# Side-chain substitutions in a nanobody against Rho termination protein

The target is Rho termination protein from Macrococcus.

Target sequence: MAKTKLTGTVLTYWEDLQDNDRAYNMRDTFPHAEVGYEVTDERMHELASKHNKRGQKLININESAEETEEVTDPYADLTVTELKELAKERELEGYSKLNREDLIALLEK

Starting nanobody, numbered sequentially along the chain: QVQLVESGGGLVQPGGSLRLSCAASGFKFRLYNMTWVRQAPGKGPEWIAVIYLNGQIRRTDSTKGRFTISRDNAKNTLYLQMTSLKPEDTALYYCAKNYRSYSPHEIDYRGPGTQVTVSS

Modelled complex:
């Protein structure tokens, strides 16, 4: 895996366990100029998502301004039947009696 | 099963334009976000743009608005219109299918790619 060319802006205080508990404060740049390991694009996106051990976004990646716009619900135009079709195509179970909200939660789990 | 086949790449001079196409099959195309990613030789993958199932788009600032993603659900086809091409745009361009709809970066499957080479 290649070293990232991306940078990110830190959103909240956290310590990078992979870099000997290096501390980052809000508005710091990630990765630090002296980071002690090869930071990948995958690591950058993991930290910019809720899919990390902290369960929250830790950085914003310094890229396209389009990522700052409020996103409307992509599922808004789908019927419950269409949402169930999607669950079936993904081979999920337990969707047949779910209401719309719970069905979307399953699809996004 | 899932198939994504990119086309439209080639050799183009700086300042030129190309339109990439991606033919999709094996899934209900209209129900998924779709993504373009590129990879230059010796570099990691670079996310370019996503088009959501509802038609909204997000795109990387690094191309400075020169690339436009679009889709045609009736033809199960994804497009990338590229303009004002520069040598640094030289890369293999991949069409990708997203898995979840809220995340713009979570890729489930990608095609083999189409080569774009920008050179004098």

All structures and binding effects here are predicted by computation rather than measured in a laboratory.

## Mutant 1: lysine in place of Phe27, glutamate in place of Arg100

Problem. The starting nanobody is our reference, the best design so far. Its Phe27 grazes target Glu89, while Arg100, in CDR3, rests against target Glu108 and hydrogen-bonds to the backbone of Glu108 and Lys109. What do these substitutions do?

Solution. Predicted binding is weaker, and no reliable pose emerges. Glutamate may lose arginine's hydrogen bonds and repel target Glu108, although either substitution could be responsible.

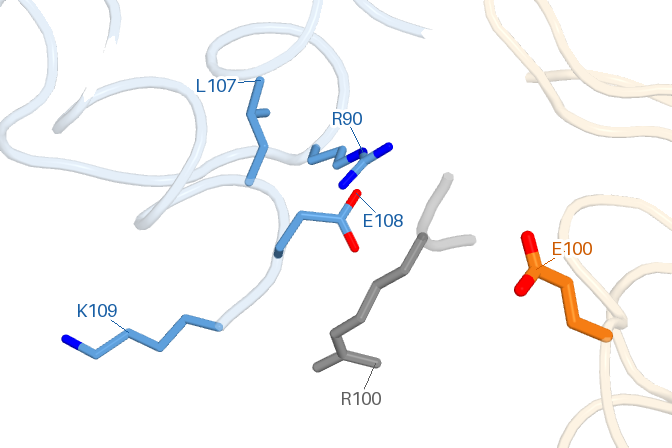
Glutamate (orange) in place of Arg100 (gray), overlaid on the reference pose beside target Arg90, Glu108 and Lys109 (blue). Dashes in these pictures mark polar contacts in a single prediction; the text counts only contacts that most of the models share.

## Mutant 2: asparagine in place of Arg100

Problem. Can a neutral amide stand in for the binder's arginine against target Glu108 and Lys109?

Solution. The predicted effect is negative. The pose is uncertain, but arginine's reach and positive charge probably suit this end of the target chain.

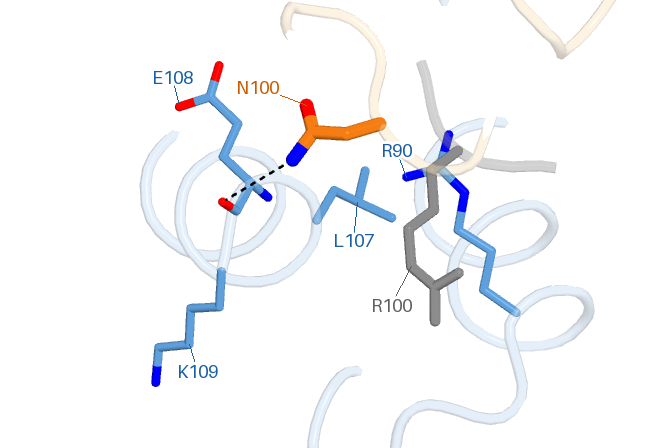
Asparagine in place of Arg100, with target Arg90, Leu107, Glu108 and Lys109.

## Mutant 3: tryptophan in place of Leu53

Problem. Leu53, in the binder's CDR2, sits against target Pro74 and Leu78. How does a larger hydrophobic side chain fare?

Solution. Predicted binding weakens. The model cannot place this mutant confidently; the double ring may be too bulky for the patch.

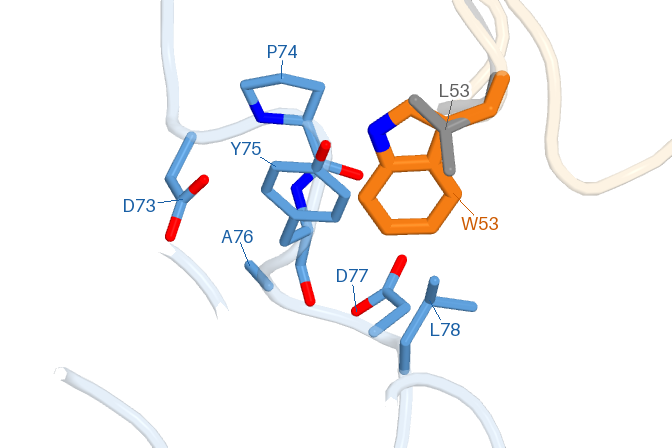
Tryptophan in place of Leu53, overlaid on the reference pose beside target Asp73 through Leu78.

## Mutant 4: aspartate in place of Glu106

Problem. Glu106, in the binder's CDR3, makes no lasting target contact. What follows from shortening it by one carbon?

Solution. Predicted binding is much stronger, and this mutant becomes the reference. Asp106 has no steady target contact either, but the pose shifts and binder Tyr102 gains packing against target Ile104. The shorter acid may reshape the loop; the contacts alone do not explain so large a gain.

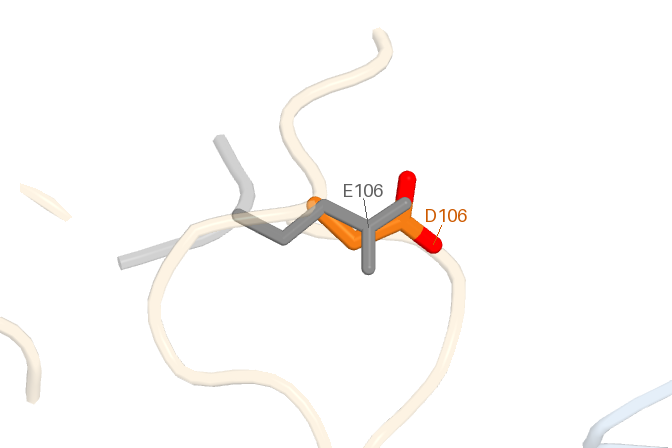
Aspartate in place of Glu106, with no target residue near enough to show.

## Mutant 5: leucine in place of Tyr99, arginine in place of Tyr102

Problem. Binder Tyr99 lies against target Arg90, and binder Tyr102 against target Pro74, Tyr75, Ile104 and Glu108. Their backbones hydrogen-bond to Arg90 and Glu108, respectively. What happens when both rings go?

Solution. The predicted effect is strongly negative, with no dependable pose. Losing Tyr102's broad packing is a plausible cause, though this pair cannot separate the substitutions.

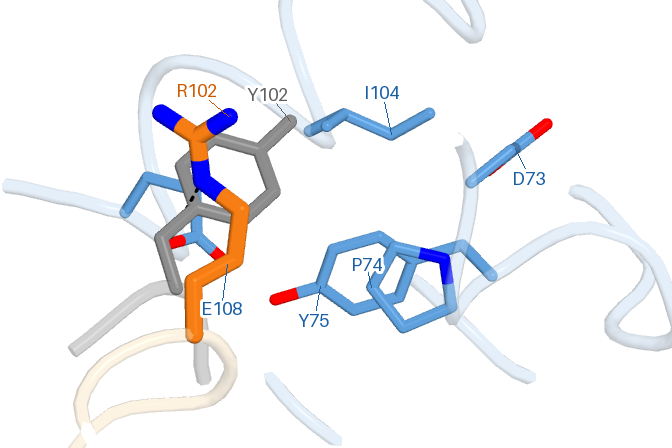
Arginine in place of Tyr102, with target Pro74, Tyr75, Ile104 and Glu108.

## Mutant 6: valine in place of Lys28, threonine in place of Tyr102

Problem. Binder Lys28, in CDR1, forms a salt bridge with target Glu85 and meets Glu89 through packing and a backbone hydrogen bond. Binder Tyr102 spans target Pro74, Tyr75, Ile104 and Glu108. How do short, branched replacements compare?

Solution. Binding is predicted to be far weaker, and the pose is unresolved. Valine cannot form a salt bridge and threonine covers less surface than tyrosine, so both may contribute.

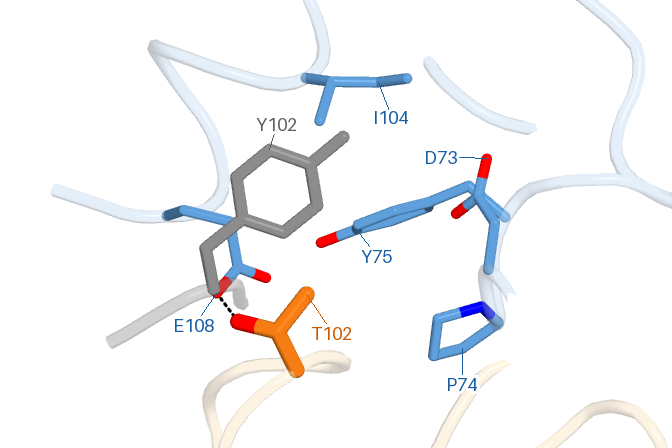
Threonine in place of Tyr102, with target Pro74, Tyr75, Ile104 and Glu108.

## Mutant 7: tyrosine in place of Leu31, asparagine in place of Ser103

Problem. Binder Leu31, in CDR1, touches target Leu78 and Leu86, while Ser103, in CDR3, has no steady target partner. Which way does this pair move the prediction?

Solution. Predicted binding is stronger, so both substitutions enter the reference. In a shifted pose, Tyr31 keeps both leucine contacts, reaches target Glu82 and hydrogen-bonds to Glu85. Its wider coverage of the helix probably helps, though Asn103, still without steady contact, could act indirectly.

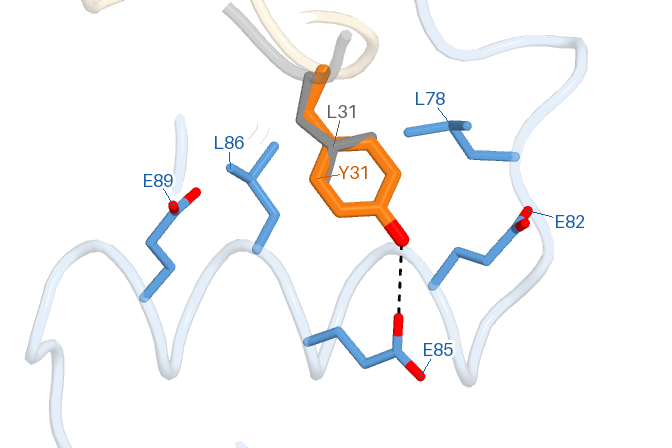
Tyrosine in place of Leu31, with target Leu78, Glu82, Glu85 and Leu86.

## Mutant 8: tyrosine in place of Leu53, glutamine in place of Arg59

Problem. In the binder's CDR2, Leu53 contacts target Pro74 and Leu78, and Arg59 only brushes target Glu66 and Glu67. What comes of adding a ring and removing a charge?

Solution. A large negative effect is predicted, without a trustworthy pose. As with tryptophan, a ring may crowd position 53, but the lost charge could also matter.

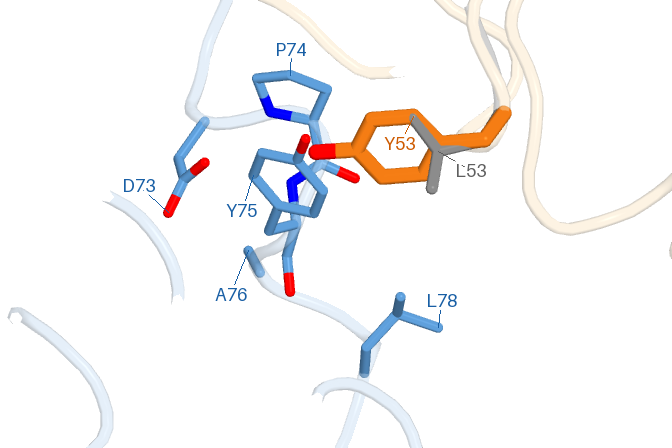
Tyrosine in place of Leu53, overlaid on the reference pose beside target Pro74, Tyr75 and Leu78.

## Mutant 9: tyrosine in place of Arg59, glutamate in place of Tyr102

Problem. Binder Arg59 skims target Glu66 and Glu67, while binder Tyr102 nestles among target Pro74, Tyr75, Ile104 and Glu108. What if the first becomes aromatic and the second acidic?

Solution. Predicted binding is much weaker. Glu102 keeps the backbone hydrogen bond to target Glu108 but loses the ring's packing and brings like charges together, which probably explains much of the drop. The pose shifts, parting binder Tyr31 from target Glu82. New contacts, including those of Tyr59 with target Ala65 and Glu67, do not compensate.

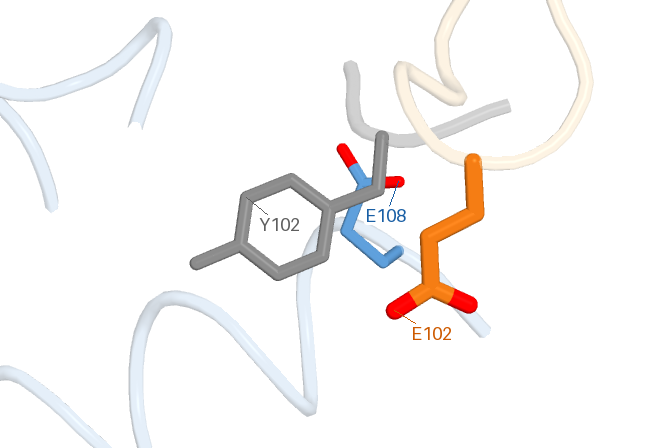
Glutamate in place of Tyr102 beside target Glu108, with the reference overlaid on the new pose.

## Mutant 10: leucine in place of Tyr99, arginine in place of Tyr102

Problem. This pair returns in a reference carrying Tyr31 and Asn103. Binder Tyr99 still meets target Arg90, and Tyr102 still covers target Pro74, Tyr75, Ile104 and Glu108. Does the background alter the answer?

Solution. Again the predicted effect is strongly negative, and the pose is uncertain. The newer substitutions apparently cannot offset the loss in CDR3.

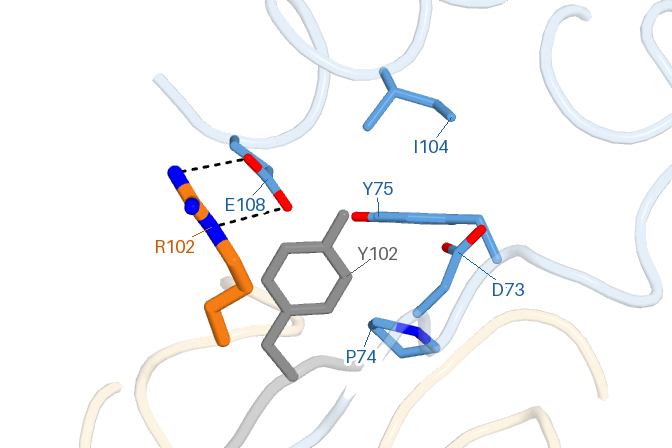
Arginine in place of Tyr102, near target Pro74, Tyr75, Ile104 and Glu108.

## Mutant 11: asparagine in place of Phe27, arginine in place of Tyr32

Problem. Binder Phe27 lightly touches target Glu89. Binder Tyr32 leans on target Leu86 and Glu89 and hydrogen-bonds to the latter. How does this acidic helix receive an amide and a positive charge?

Solution. Far weaker binding is predicted, with no settled pose. Charge may be a poor replacement for a ring against target Leu86, or Phe27 may support the shape of CDR1.

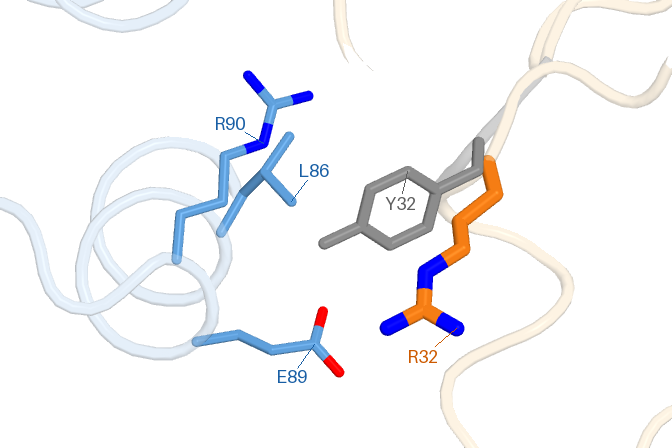
Arginine in place of Tyr32, overlaid on the reference pose beside target Leu86, Glu89 and Arg90.

## Mutant 12: lysine in place of Tyr99, valine in place of Arg100

Problem. Binder Tyr99 contacts target Arg90, while Arg100 lies along target Glu108 and hydrogen-bonds to the Lys109 backbone. What happens when the positive charge moves back one position?

Solution. The predicted effect is large and negative. No clear pose shows why, but lysine might repel target Arg90, and valine lacks arginine's hydrogen-bonding side chain.

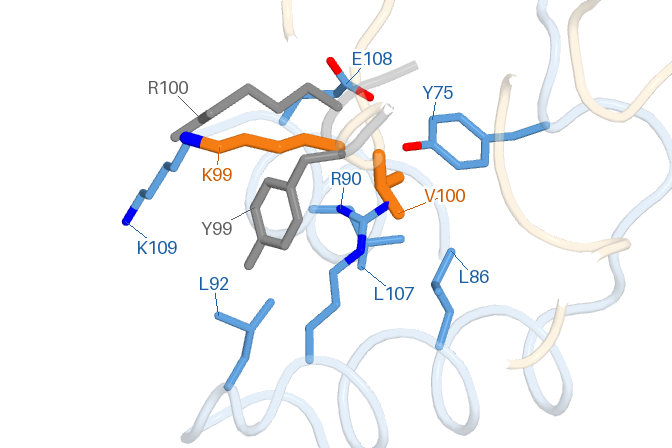
Lysine in place of Tyr99 and valine in place of Arg100, overlaid on the reference pose beside target Arg90, Glu108 and Lys109.

## Mutant 13: tyrosine in place of Phe27, leucine in place of Asn54

Problem. Binder Phe27 just reaches target Glu89, and Asn54, in CDR2, rests on target Pro74. What results when one gains a hydroxyl and the other turns hydrophobic?

Solution. Predicted binding weakens sharply, and the placement is unreliable. Position 54 may need a small polar group, though the hydroxyl at 27 could also be at fault.

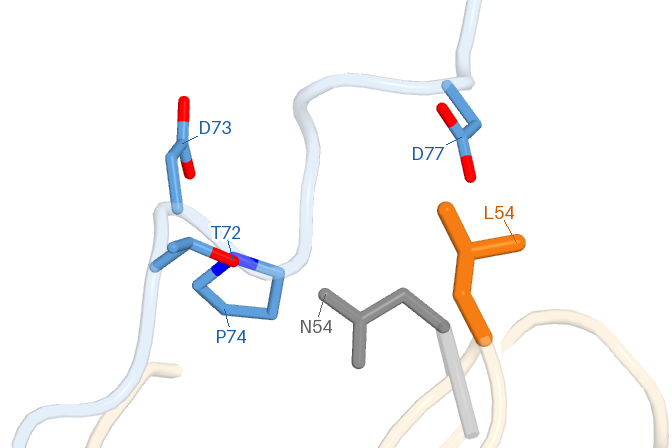
Leucine in place of Asn54, overlaid on the reference pose beside target Thr72, Asp73, Pro74 and Asp77.

## Mutant 14: leucine in place of Tyr99

Problem. Binder Tyr99 holds target Arg90 through packing and a backbone hydrogen bond. What does leucine do on its own?

Solution. Predicted binding is essentially unchanged, and the reference keeps tyrosine. Leu99 still lies against Arg90, without the hydrogen bond, so packing seems sufficient. This points to arginine at 102 as the main liability in mutant 10, and probably in mutant 5.

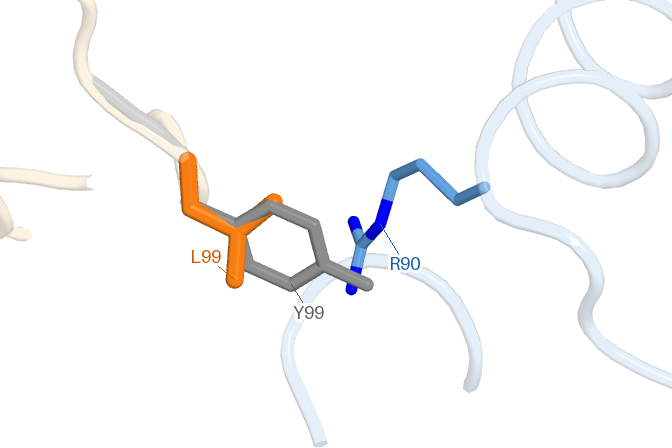
Leucine in place of Tyr99 beside target Arg90, with the reference overlaid on the new pose.

## Mutant 15: lysine in place of Arg30, threonine in place of Arg59

Problem. Binder Arg30, in CDR1, forms a salt bridge with target Glu82, while Arg59 grazes target Glu66 and Glu67. How does replacing both arginines turn out?

Solution. The predicted effect is negative. Lys30 scarcely reaches Glu82, Thr59 has no steady partner, and binder Arg58 loses its packing against target Val71. The missing salt bridge may contribute, but neither substitution is isolated.

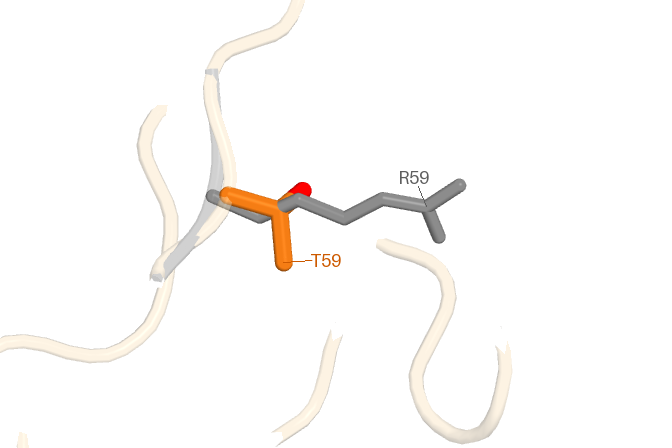
Threonine in place of Arg59, with the reference overlaid on the new pose and no target residue near enough to show.

## Mutant 16: arginine in place of Lys28, glutamate in place of Tyr99

Problem. Binder Lys28 now contacts target Glu89, and binder Tyr99 contacts target Arg90, each by packing and a backbone hydrogen bond. Both replacements carry a charge opposite to that neighbor's. What should we expect?

Solution. Binding is predicted to be much weaker. Arg28 forms a salt bridge with target Glu85, and Glu99 adds one with Arg90. However, the pose shifts, breaking binder Arg30's bridge to target Glu82 and binder Tyr31's hydrogen bond to Glu85. The new charge pairs may draw the binder out of a better overall fit.

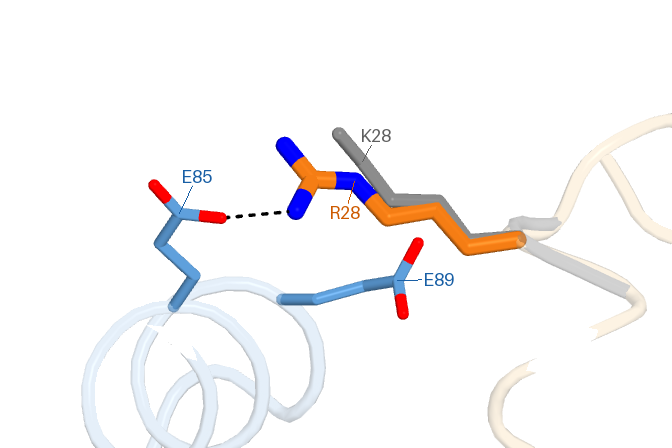
Arginine in place of Lys28 beside target Glu85 and Glu89, with the reference overlaid on the new pose.

## Mutant 17: threonine in place of Lys28, phenylalanine in place of Tyr31

Problem. Binder Lys28 meets target Glu89, while Tyr31 covers target Leu78, Glu82 and Leu86 and hydrogen-bonds to Glu85. What follows from removing lysine's charge and tyrosine's hydroxyl?

Solution. The predicted effect is positive, making this the reference. Thr28 keeps the backbone hydrogen bond to Glu89 and adds one from its side chain. Phe31 retains the ring's contacts and trades the Glu85 hydrogen bond for packing.

As the pose shifts, binder Leu53 gains target Tyr75, binder Tyr32 and Tyr52 lose packing against target Glu89 and Pro74, respectively, and binder Gln56 loses its bond to the target's Thr72 backbone. A closer fit along the helix may outweigh these losses, with credit belonging to the pair.

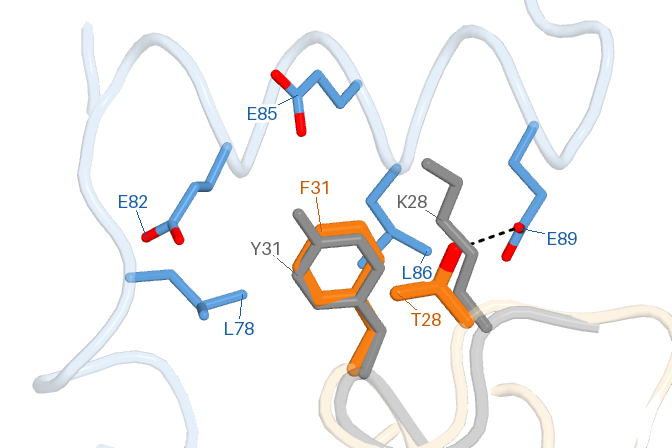
Threonine in place of Lys28 and phenylalanine in place of Tyr31, with target Leu78, Glu82, Glu85, Leu86 and Glu89.

## Mutant 18: lysine in place of Arg30, methionine in place of Asn54

Problem. Binder Arg30 pairs with target Glu82. Binder Asn54 touches target Pro74 and now hydrogen-bonds to the Asp73 backbone. How do lysine and methionine compare?

Solution. Predicted binding is weaker. Lys30 keeps the salt bridge, while Met54 touches target Pro74 and Asp77 but lacks the hydrogen bond. The shifted pose adds contacts elsewhere, including binder Trp47 against target Ala65, yet breaks binder Arg100's bond to target Lys109. The lost hydrogen bonds may outweigh those gains, though lysine could share the blame.

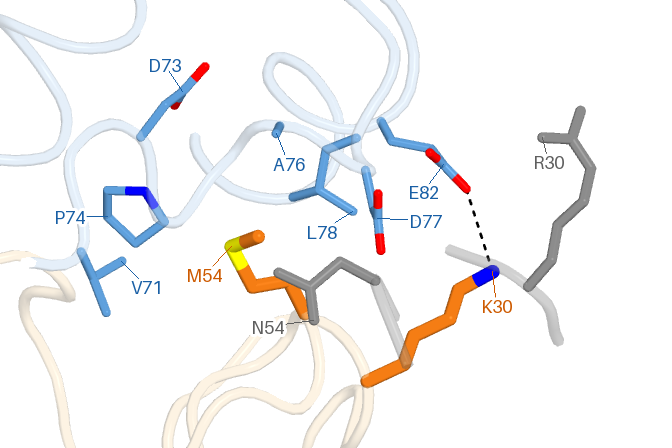
Lysine in place of Arg30 and methionine in place of Asn54, with target Asp73, Pro74, Asp77 and Glu82.

## What this target wants from a binder

The best design is mutant 17, carrying Thr28, Phe31, Asn103 and Asp106. Its interface is confidently modelled, and its predicted binding is much stronger than the starting nanobody's.

Final sequence: QVQLVESGGGLVQPGGSLRLSCAASGFTFRFYNMTWVRQAPGKGPEWIAVIYLNGQIRRTDSTKGRFTISRDNAKNTLYLQMTSLKPEDTALYYCAKNYRSYNPHDIDYRGPGTQVTVSS

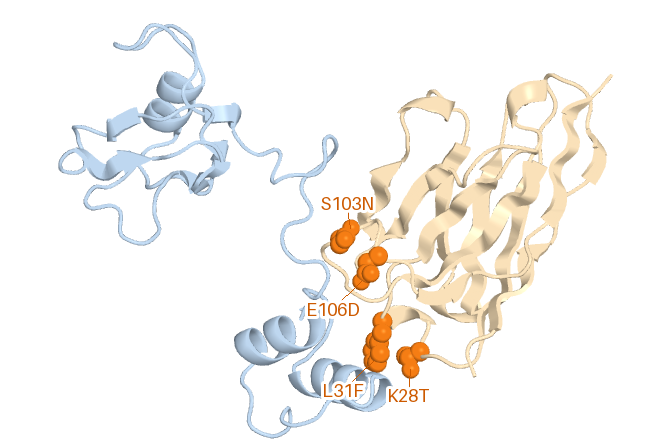
The final complex, with the target pale blue, the binder pale orange and side chains that differ from the start as orange spheres.

In CDR1, the predictions favor packing combined with polar contacts along the target's acidic helix. That means a ring at 31 over target Leu78 and Leu86, threonine at 28 and tyrosine at 32 hydrogen-bonding to target Glu89, and arginine at 30 opposite target Glu82. In CDR2, they favor modest side chains, leucine at 53 and asparagine at 54, against the target loop around Pro74.

In CDR3, they favor arginine at 100 beside the target's chain end and tyrosine at 102 across target Pro74, Tyr75 and Glu108, which binder Ser101 also contacts. Position 99 accepts tyrosine or leucine against target Arg90. Aspartate is strongly preferred to glutamate at 106, despite making no steady target contact.

The predictions argue against replacing binder Arg100 or Tyr102 and against large rings at 53. Mutants that alter binder Phe27 also fare poorly, though always alongside another substitution. Added salt bridges deserve caution when they come with a shifted pose that sacrifices existing contacts.